Antibody Fv variants against a VOC family protein

The target is a VOC family protein from Alphaproteobacteria: MDPVFHLSLSVSDLTRTRRFYEDMLGARAGRVTDHWVDLWLFGAQVTVYQRPAAVVPSPFREAQHSGATLDWDVWAGLADRLVSTGCEFRLRPTIDDAKGQAKMMLADPDGYLVEIKAYADPSLLQRPAS

The starting Fv, with its heavy (HC) and light (LC) chains each numbered sequentially: VH: QITLKESGPTLVKPTQTLTLTCTFSGFSLSLRGSGMSWIRQPPGKALEWLASIDYADKKNNNPSLKSRLTVTKDTSKNQVVLTMTNMDPVDTATYYCARLRSLNKLLIMFDVWGQGTLVTVSS VL: DIQMTQSPSSLSTSVGDRVTITCRASQGIDKYLAWYQQKPGKAPKLLIYAANLLQSGVASRFSGSGSGTDFTFTISSLQPEDVATYFCQQSENLLFTFGQGTKLEIK

Folding the sequences together gives this model.
């Protein structure tokens, strides 16, 4: 079995969190319980626990983000959909000409940051040889 | 540090061909989602888009002027050239080059403009 | 051809006032609309793209809204340096068209 990266987050309201990741970012629910849910997002497993008192305070969250690098056309399609919905962005869809990179950043309902990038030339990702 | 500068004649006689050059720096026209457009503005009037060329050398001309317009690029010189045939006094305008960004279908804009060059067409 | 009609064609108002300019498209253009500022003798400057996204380096007093055919550009508190002509521009297709402009003055 190929390894699957996973991440755990504590969130204040499970229903609100699911709507953000599923409806806006296209995550799919795996196991679902009253107090936690597995969300499959960009090929990774993100487990969200309803623990309002354990949500990381805003200043400490802002130094961190999760995210993915997508194919350019997949990134562009997601950006179109998010703009069409009137989504608020922490970083609006933009391009860094010097780096040939497109990116955008969202904050989830608890303020956790999600950065979504693409490279005009996929070799710029510099994926290590397997 | 992105710059665009239009150059070419400022006075043209009716029926002559106008050739304008846009020289740019600070970005690559070979990157996906990059393009260059020519846009003109007659004195006191609205902007009118003329022609565009993108990173893949795809060209698009204003249909009302299409037979008069040719746009080409030379990425080795960082230049985009507009040729407009059969000039007439009604073509008197400030001519701008502007970078066309097309991140996706919803994110199309002219985000950097040259200073413009006034071209007067008179005998 | 998609026609863009701006209203009003000119506007004179006081520093600190809220300014509203509208743009109507002759057919639906979703959010494929940009707003530009042009000061006398200068090139246009992009302010807003995708109807409501503020371009980098643009003051937060500028905003945009709308979708479909009806769009609004707002200056929340007019400043002296905002004297300019403002244009909308559709990009629903690659046959770009601009509004005729709204000339904004102080007084």
């Amino acid at each position: 079995m190929d390894p699957v990266f996973h991440l755990s987050l504590s969130v204040s309201d499970l229903t609100r969190t699911r709507r953000f990741y599923e409806d806006m970012l296209g995550a799919r629910a795996g196991r679902v319980t009253d107090h936690w849910v597995d969300l499959w997002l960009f090929g990774a497993q993100v487990t969200v626990y309803q623990r309002p008192a354990a949500v990381v305070p805003s200043p400490f969250r802002e130094a961190q983000h999760s995210g993915a690098t997508l194919d350019w056309d997949v990134w562009a399609g997601l950006a179109d959909r998010l703009v069409s919905t009137g989504c608020e962005f922490r970083l609006r869809p933009t391009i860094d000409d010097a780096k040939g990179q497109a990116k955008m950043m969202l904050a989830d309902p608890d303020g956790y940051l999600v950065e979504i990038k693409a490279y005009a030339d996929p070799s710029l990702l510099q994926r290590p040889a397997s | 540090q992105i710059t665009l500068k239009e150059s070419g004649p400022t006075l043209v006689k009716p029926t002559q061909t106008l050739t304008l050059t846009c020289t740019f720096s600070g970005f690559s026209l070979s990157l996906r989602g990059s393009g260059m457009s020519w846009i003109r503005q007659p004195p006191g009037k609205a902007l009118e888009w003329l022609a565009s060329i993108d990173y893949a050398d795809k060209k698009n001309n204003n249909p009302s002027l299409k037979s008069r317009l040719t746009v080409t690029k030379d990425t080795s010189k960082n230049q985009v050239v507009l040729t407009m045939t059969n000039m007439d006094p009604v073509d008197t305008a400030t001519y701008y080059c502007a970078r066309l960004r097309s991140l996706n279908k919803l994110l199309i804009m002219f985000d950097v403009w040259g200073q413009g060059t006034l071209v007067t067409v008179s005998s | 051809d998609i026609q863009m009609t701006q209203s009003p064609s000119s506007l004179s108002t006081s520093v600190g006032d809220r300014v509203t300019i509208t743009c109507r498209a002759s057919q639906g253009i979703d959010k494929y609309l940009a707003w530009y500022q042009q000061k006398p003798g200068k090139a246009p400057k992009l302010l807003i793209y995708a109807a409501n996204l503020l371009q980098s380096g643009v003051a937060s007093r500028f905003s945009g809204s709308g979708s479909g055919t009806d769009f609004t550009f707002t200056i929340s508190s007019l400043q002296p340096e905002d004297v300019a002509t403002y244009f909308c521009q559709q990009s629903e297709n690659l046959l770009f068209t601009f509004g005729q402009g709204t000339k904004l003055e102080i007084k």

All structures and binding outcomes here are computed predictions, not measurements.

What happens with HC R99K and LC S56D? HC R99 forms a salt bridge with target D97, while LC S56 only grazes target R92.

Result: The candidate is a poorer predicted binder, so the start remains the parent, the best design so far. No reliable pose emerges. Lysine keeps the charge but may lack arginine's reach, although either replacement could be responsible.

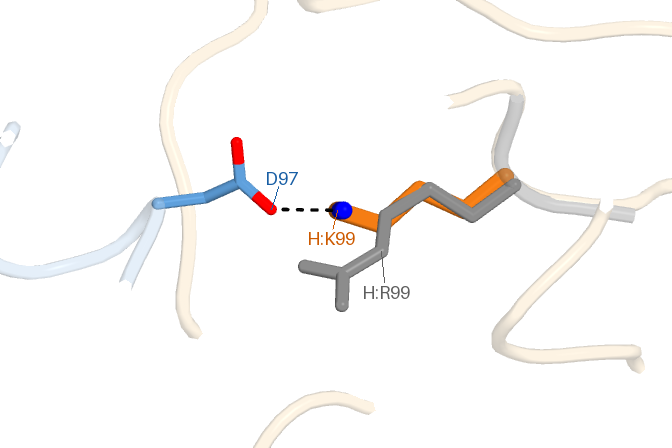
HC R99K is shown near target D97, with the old side chain gray, the new one orange and target residues blue. In every panel, a dashed line is a polar contact in that particular model; the text goes by what most predictions agree on, which may be fewer bonds.

How do HC R101L and LC A50V fare? HC R101 lies against target I95 and pairs with D97, and LC A50 brushes target V83.

Result: The pair is predicted to be deleterious and is dropped. With the binding geometry uncertain, the lost charge and the added bulk are both possible causes.

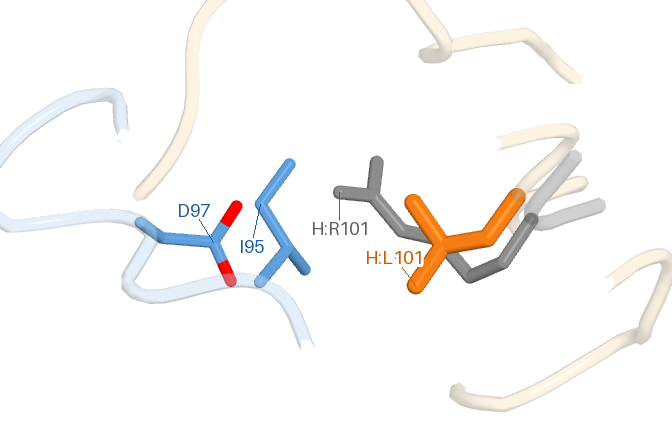
HC R101L is shown with target I95 and D97.

What follows from HC R32M with HC R99H? HC R32 rests on target W72 and forms a salt bridge with D73, as HC R99 does with target D97.

Result: Binding is far less likely, by the model, and the parent stays. The pose is unresolved, but methionine is uncharged and histidine mostly so, which probably sacrifices both salt bridges.

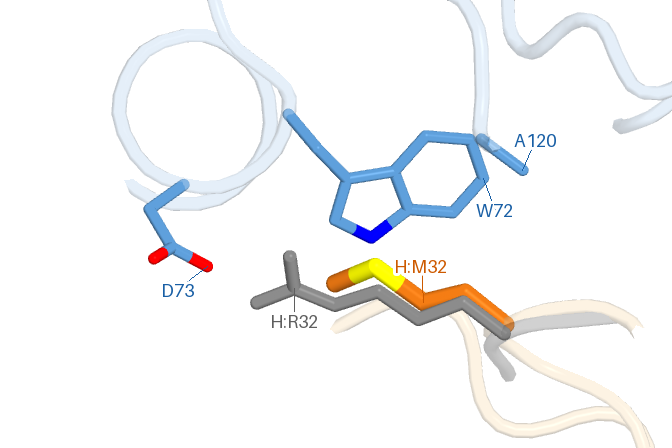
HC R32M is laid onto the parent's pose beside target W72, D73 and A120.

What about HC K105Y and LC K31S? HC K105 has no consistent target contact, and LC K31 skims target V83, S84 and G86.

Result: This is a poorer predicted binder, with no dependable pose, and it is set aside. The sparse original contacts do not explain why.

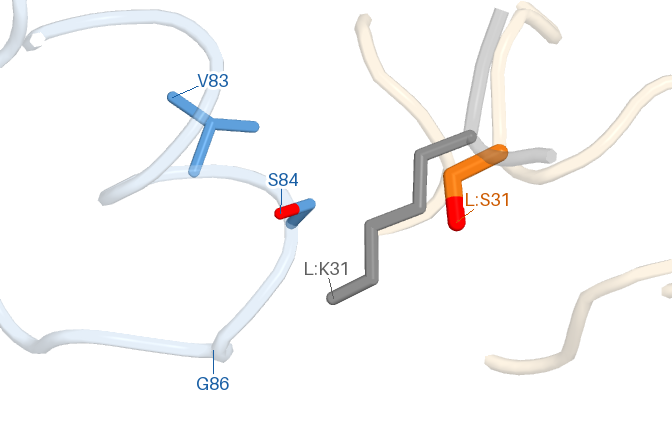
LC K31S is shown with target V83, S84 and G86.

How does HC R99K do alongside LC K31V? The old residues supply, respectively, a salt bridge to target D97 and faint contact around target V83.

Result: The combination is predicted to be strongly deleterious and is discarded. It cannot be placed with confidence. Every candidate replacing HC R99 fares worse, suggesting that arginine matters there, though none changes it alone.

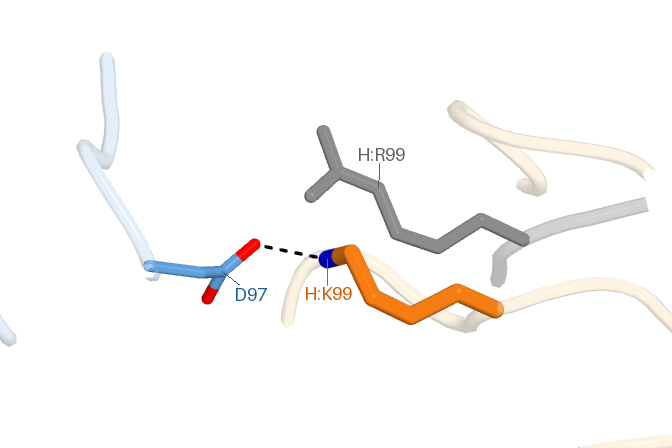
HC R99K is shown beside target D97.

What does HC N104S do alone? The asparagine sits against a target helix, hydrogen bonding to D80 and the backbone of A76.

Result: The candidate is a better predicted binder and becomes the parent. Serine keeps the D80 bond and nestles against A76. New hydrogen bonds join the HC K105 backbone to target D80, and LC K31 to the target V83 backbone. The shorter side chain probably lets CDR-H3 settle closer to the helix.

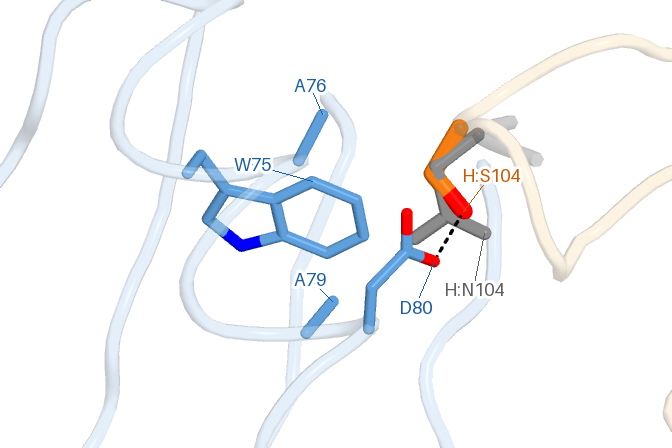
HC N104S is shown with target W75, A76, A79 and D80.

What comes of HC L31F with HC S104H? HC L31 touches target A120, and HC S104 meets target A76 and D80.

Result: The model finds binding much less likely, so neither is kept. Phenylalanine extends its contacts to target W72, I95, D97 and G100. Histidine touches A76 and D80 but loses the hydrogen bond, and HC L103 leaves target T94. The larger rings may displace CDR-H3 despite the added contact.

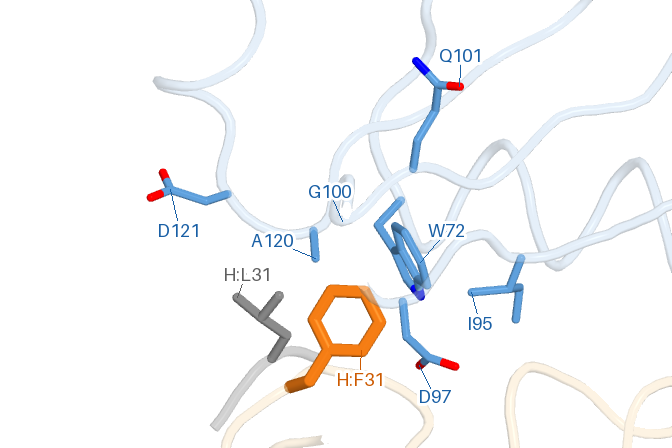
HC L31F is shown among target W72, I95, D97, G100 and A120.

How do HC L103W and HC L107Y compare with the parent? HC L103 lies against target W75, T94 and I95, and HC L107 against target P93.

Result: They give a far poorer predicted binder and are dropped. Tryptophan touches target W75, P93 and I95, and tyrosine touches V83 and P93. However, HC S104 leaves target A76, and the HC K105 and L106 backbones lose their bonds to target D80. The bulk plausibly pries the loop off the helix.

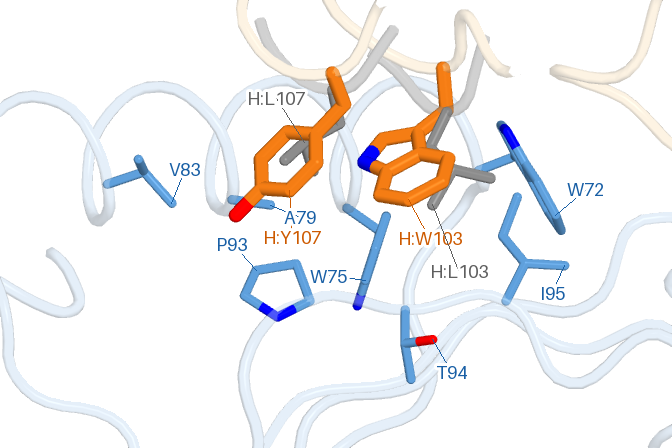
HC L103W and HC L107Y are shown with target W75, V83, P93, T94 and I95.

What if HC R101L is paired with LC K31L? HC R101 contacts target I95 and D97, while LC K31 hydrogen bonds to the target V83 backbone.

Result: The pair is predicted to be beneficial, and both carry forward. HC L101 keeps the I95 contact without the D97 salt bridge, and LC L31 rests on V83. Leucine seems suited to these nonpolar partners. The earlier HC R101L candidate has a different companion and parent, so neither replacement earns sole credit.

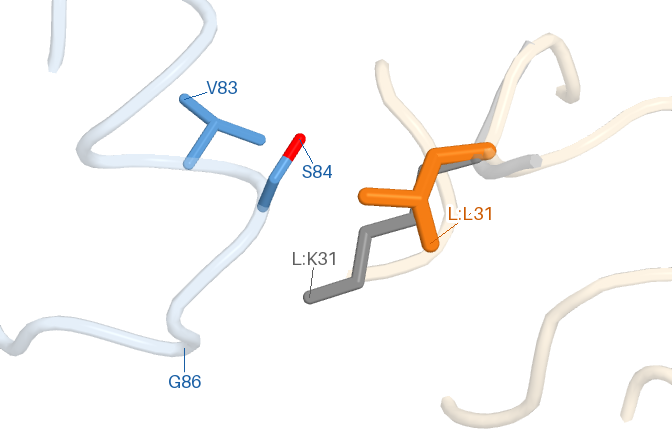
LC K31L is shown with target V83, S84 and G86.

What is the effect of HC L103K and HC L106H? HC L103 touches target W72, W75, T94 and I95, and HC L106 touches target D80 and V83. Their backbones bond to W72 and D80, respectively.

Result: This candidate is far less likely to bind, by the model, and the parent stands. There is no trustworthy pose, but burying lysine's charge in a largely nonpolar patch is probably costly.

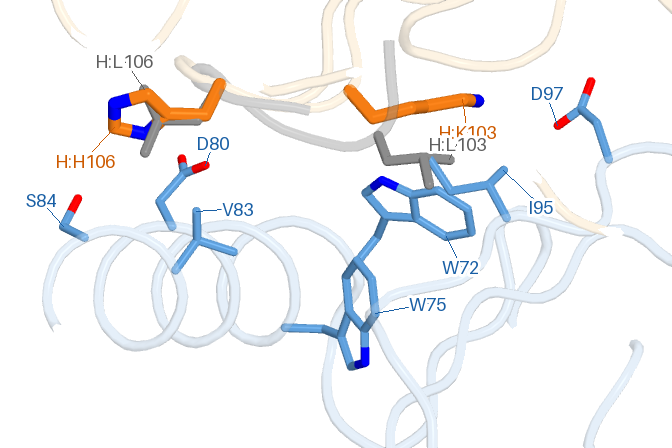
HC L103K and HC L106H are shown with target W72, W75, D80, V83 and I95.

Where do HC L101V and HC K105N lead? HC L101 contacts target I95, and HC K105 bonds to target D80 through its backbone.

Result: The pair is predicted to be neutral and is not adopted. Both contacts persist, presumably because valine is still nonpolar and a backbone bond needs no particular side chain.

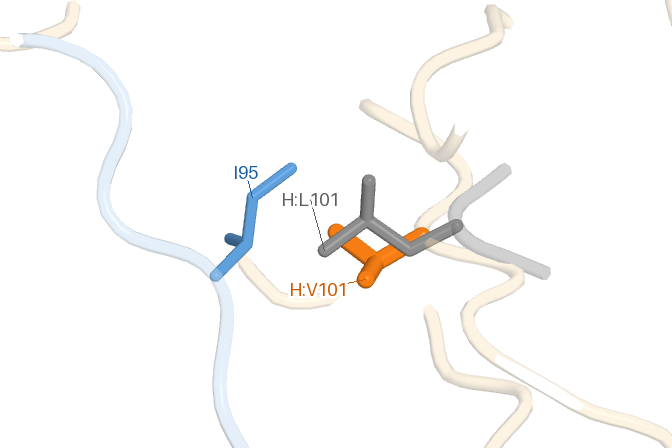
HC L101V is shown beside target I95.

What happens with HC L106V and LC L53S? HC L106 meets target D80 and V83, while LC L53 lies against target V83, F89 and R92.

Result: A poorer predicted binder emerges, leaving the parent in place. Valine holds D80 but loses V83. Serine touches and hydrogen bonds to R92 but gives up V83 and F89. The new bond may not repay the lost nonpolar contact.

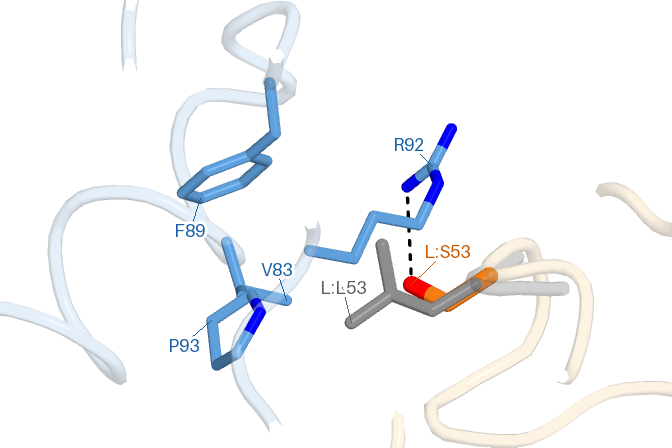
LC L53S is shown with target V83, F89, R92 and P93.

How do HC L106Y and LC Y32K fare? HC L106 touches target D80 and V83, whereas LC Y32 makes no lasting target contact.

Result: The candidate is more likely to bind, by the model, and becomes the parent. HC Y106 keeps the D80 contact and backbone bond but loses V83. LC K32 finds no steady partner, while LC L31 gains target S84. These small shifts do not clearly explain the gain.

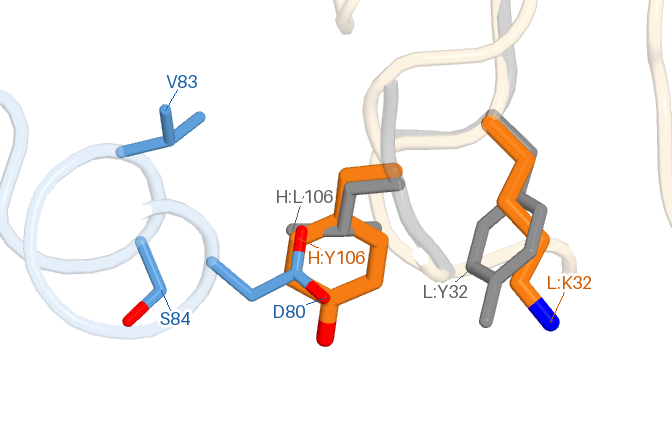
HC L106Y and LC Y32K are shown with target D80, V83 and S84.

What about HC R32K with HC Y106L? HC R32 touches target W72 and A120 and pairs with D73, and HC Y106 engages target D80.

Result: Predicted binding is about the same, so the parent stays. Both new residues retain those contacts, while HC L103 gains target W75 and LC L31 loses target S84. Either positive side chain appears to satisfy D73.

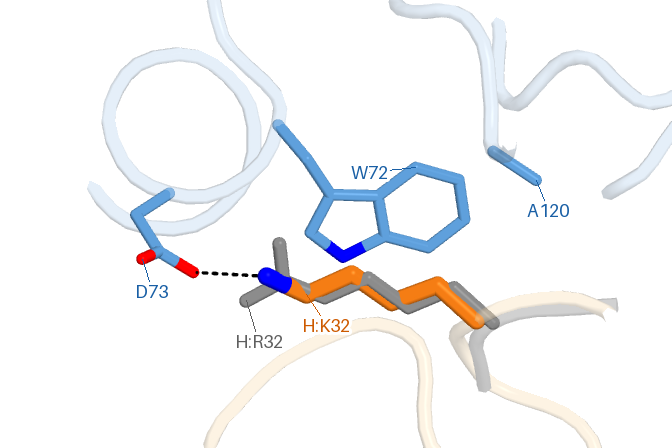
HC R32K is shown with target W72, D73 and A120.

What does LC Y49G do alone? This framework tyrosine leans on target R92 and hydrogen bonds to the target P93 backbone.

Result: The replacement is predicted to be neutral and is not retained. Glycine loses both interactions, and HC L103 takes over from HC L107 against target W75. The tyrosine's contacts apparently add little, or the rearrangement offsets their loss.

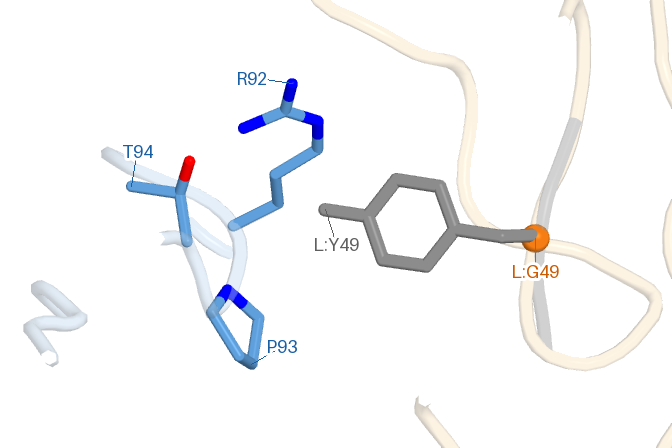
LC Y49G is shown with target R92, P93 and T94.

How does HC Y106L do with LC L94N? HC Y106 lies on target D80 and bonds to it through its backbone, while LC L94 has no stable target contact.

Result: The model finds binding about equally likely, and the parent is unchanged. Leucine preserves the D80 interactions, and LC N94 remains unengaged. Again HC L103 gains target W75 and LC L31 loses target S84. Both returns to leucine suggest that tyrosine is not essential here.

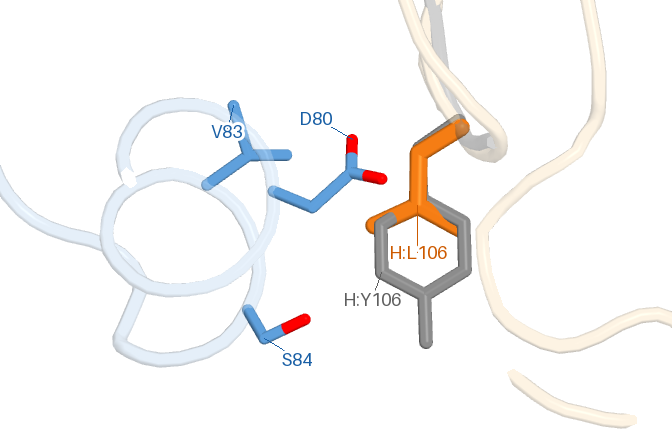
HC Y106L is shown with target D80, V83 and S84.

What follows from HC L103H and LC N52F? HC L103 contacts target W72, T94 and I95, with a backbone bond to W72. LC N52 has no regular target partner.

Result: This is a much poorer predicted binder and is discarded. Histidine still touches W72 and I95 but loses T94 and the backbone bond. HC L101 leaves target I95, HC R32 leaves A120, and LC L31 leaves S84. Meanwhile LC F52 reaches target V83 and G86, and HC Y106 gains V83 and S84. Either replacement might tilt the Fv away from the target strand.

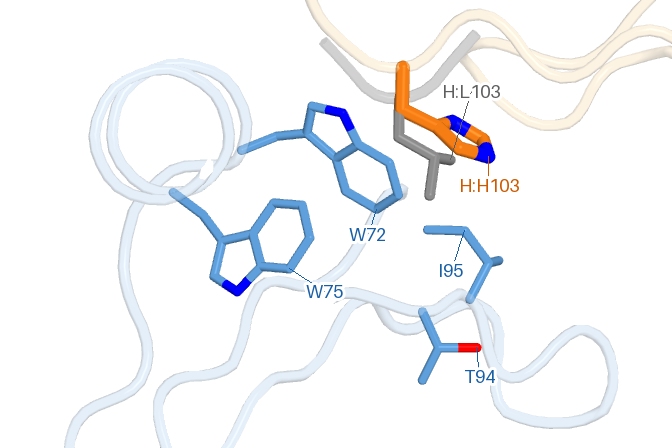
HC L103H is shown with target W72, W75, T94 and I95.

The best design, a far better predicted binder than the start, has a confidently modelled interface and carries HC R101L, N104S and L106Y with LC K31L and Y32K: VH: QITLKESGPTLVKPTQTLTLTCTFSGFSLSLRGSGMSWIRQPPGKALEWLASIDYADKKNNNPSLKSRLTVTKDTSKNQVVLTMTNMDPVDTATYYCARLLSLSKYLIMFDVWGQGTLVTVSS VL: DIQMTQSPSSLSTSVGDRVTITCRASQGIDLKLAWYQQKPGKAPKLLIYAANLLQSGVASRFSGSGSGTDFTFTISSLQPEDVATYFCQQSENLLFTFGQGTKLEIK

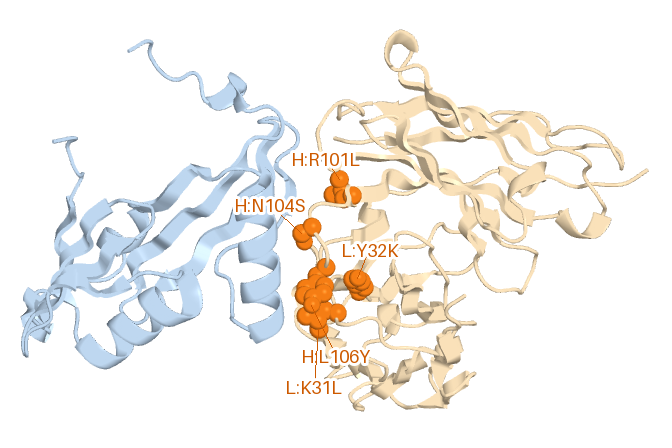
The final complex shows the target in pale blue and the binder in pale orange, with side chains that differ from the start as orange spheres.

The predictions favor a CDR-H3 fitted closely between the target's helix and strand. The clearest preference is for a small hydrogen-bonding serine at HC 104, which engages target D80 together with the backbones of HC 105 and 106. Moderately sized nonpolar side chains suit the neighboring surface: leucine or valine at HC 101 against target I95, leucine at HC 103 against W72, T94 and I95, and leucine at HC 107 against W75 and P93.

Paired replacements suggest further preferences for arginine at HC 99 opposite target D97, a positive charge at HC 32 opposite target D73, and leucines at LC 31 and 53 against target V83 and F89. HC 106 accepts leucine or tyrosine, and LC Y49 appears dispensable. The predictions disfavor combinations that remove those salt bridges, put charge or aromatic bulk at HC 103, or crowd the loop away from target D80.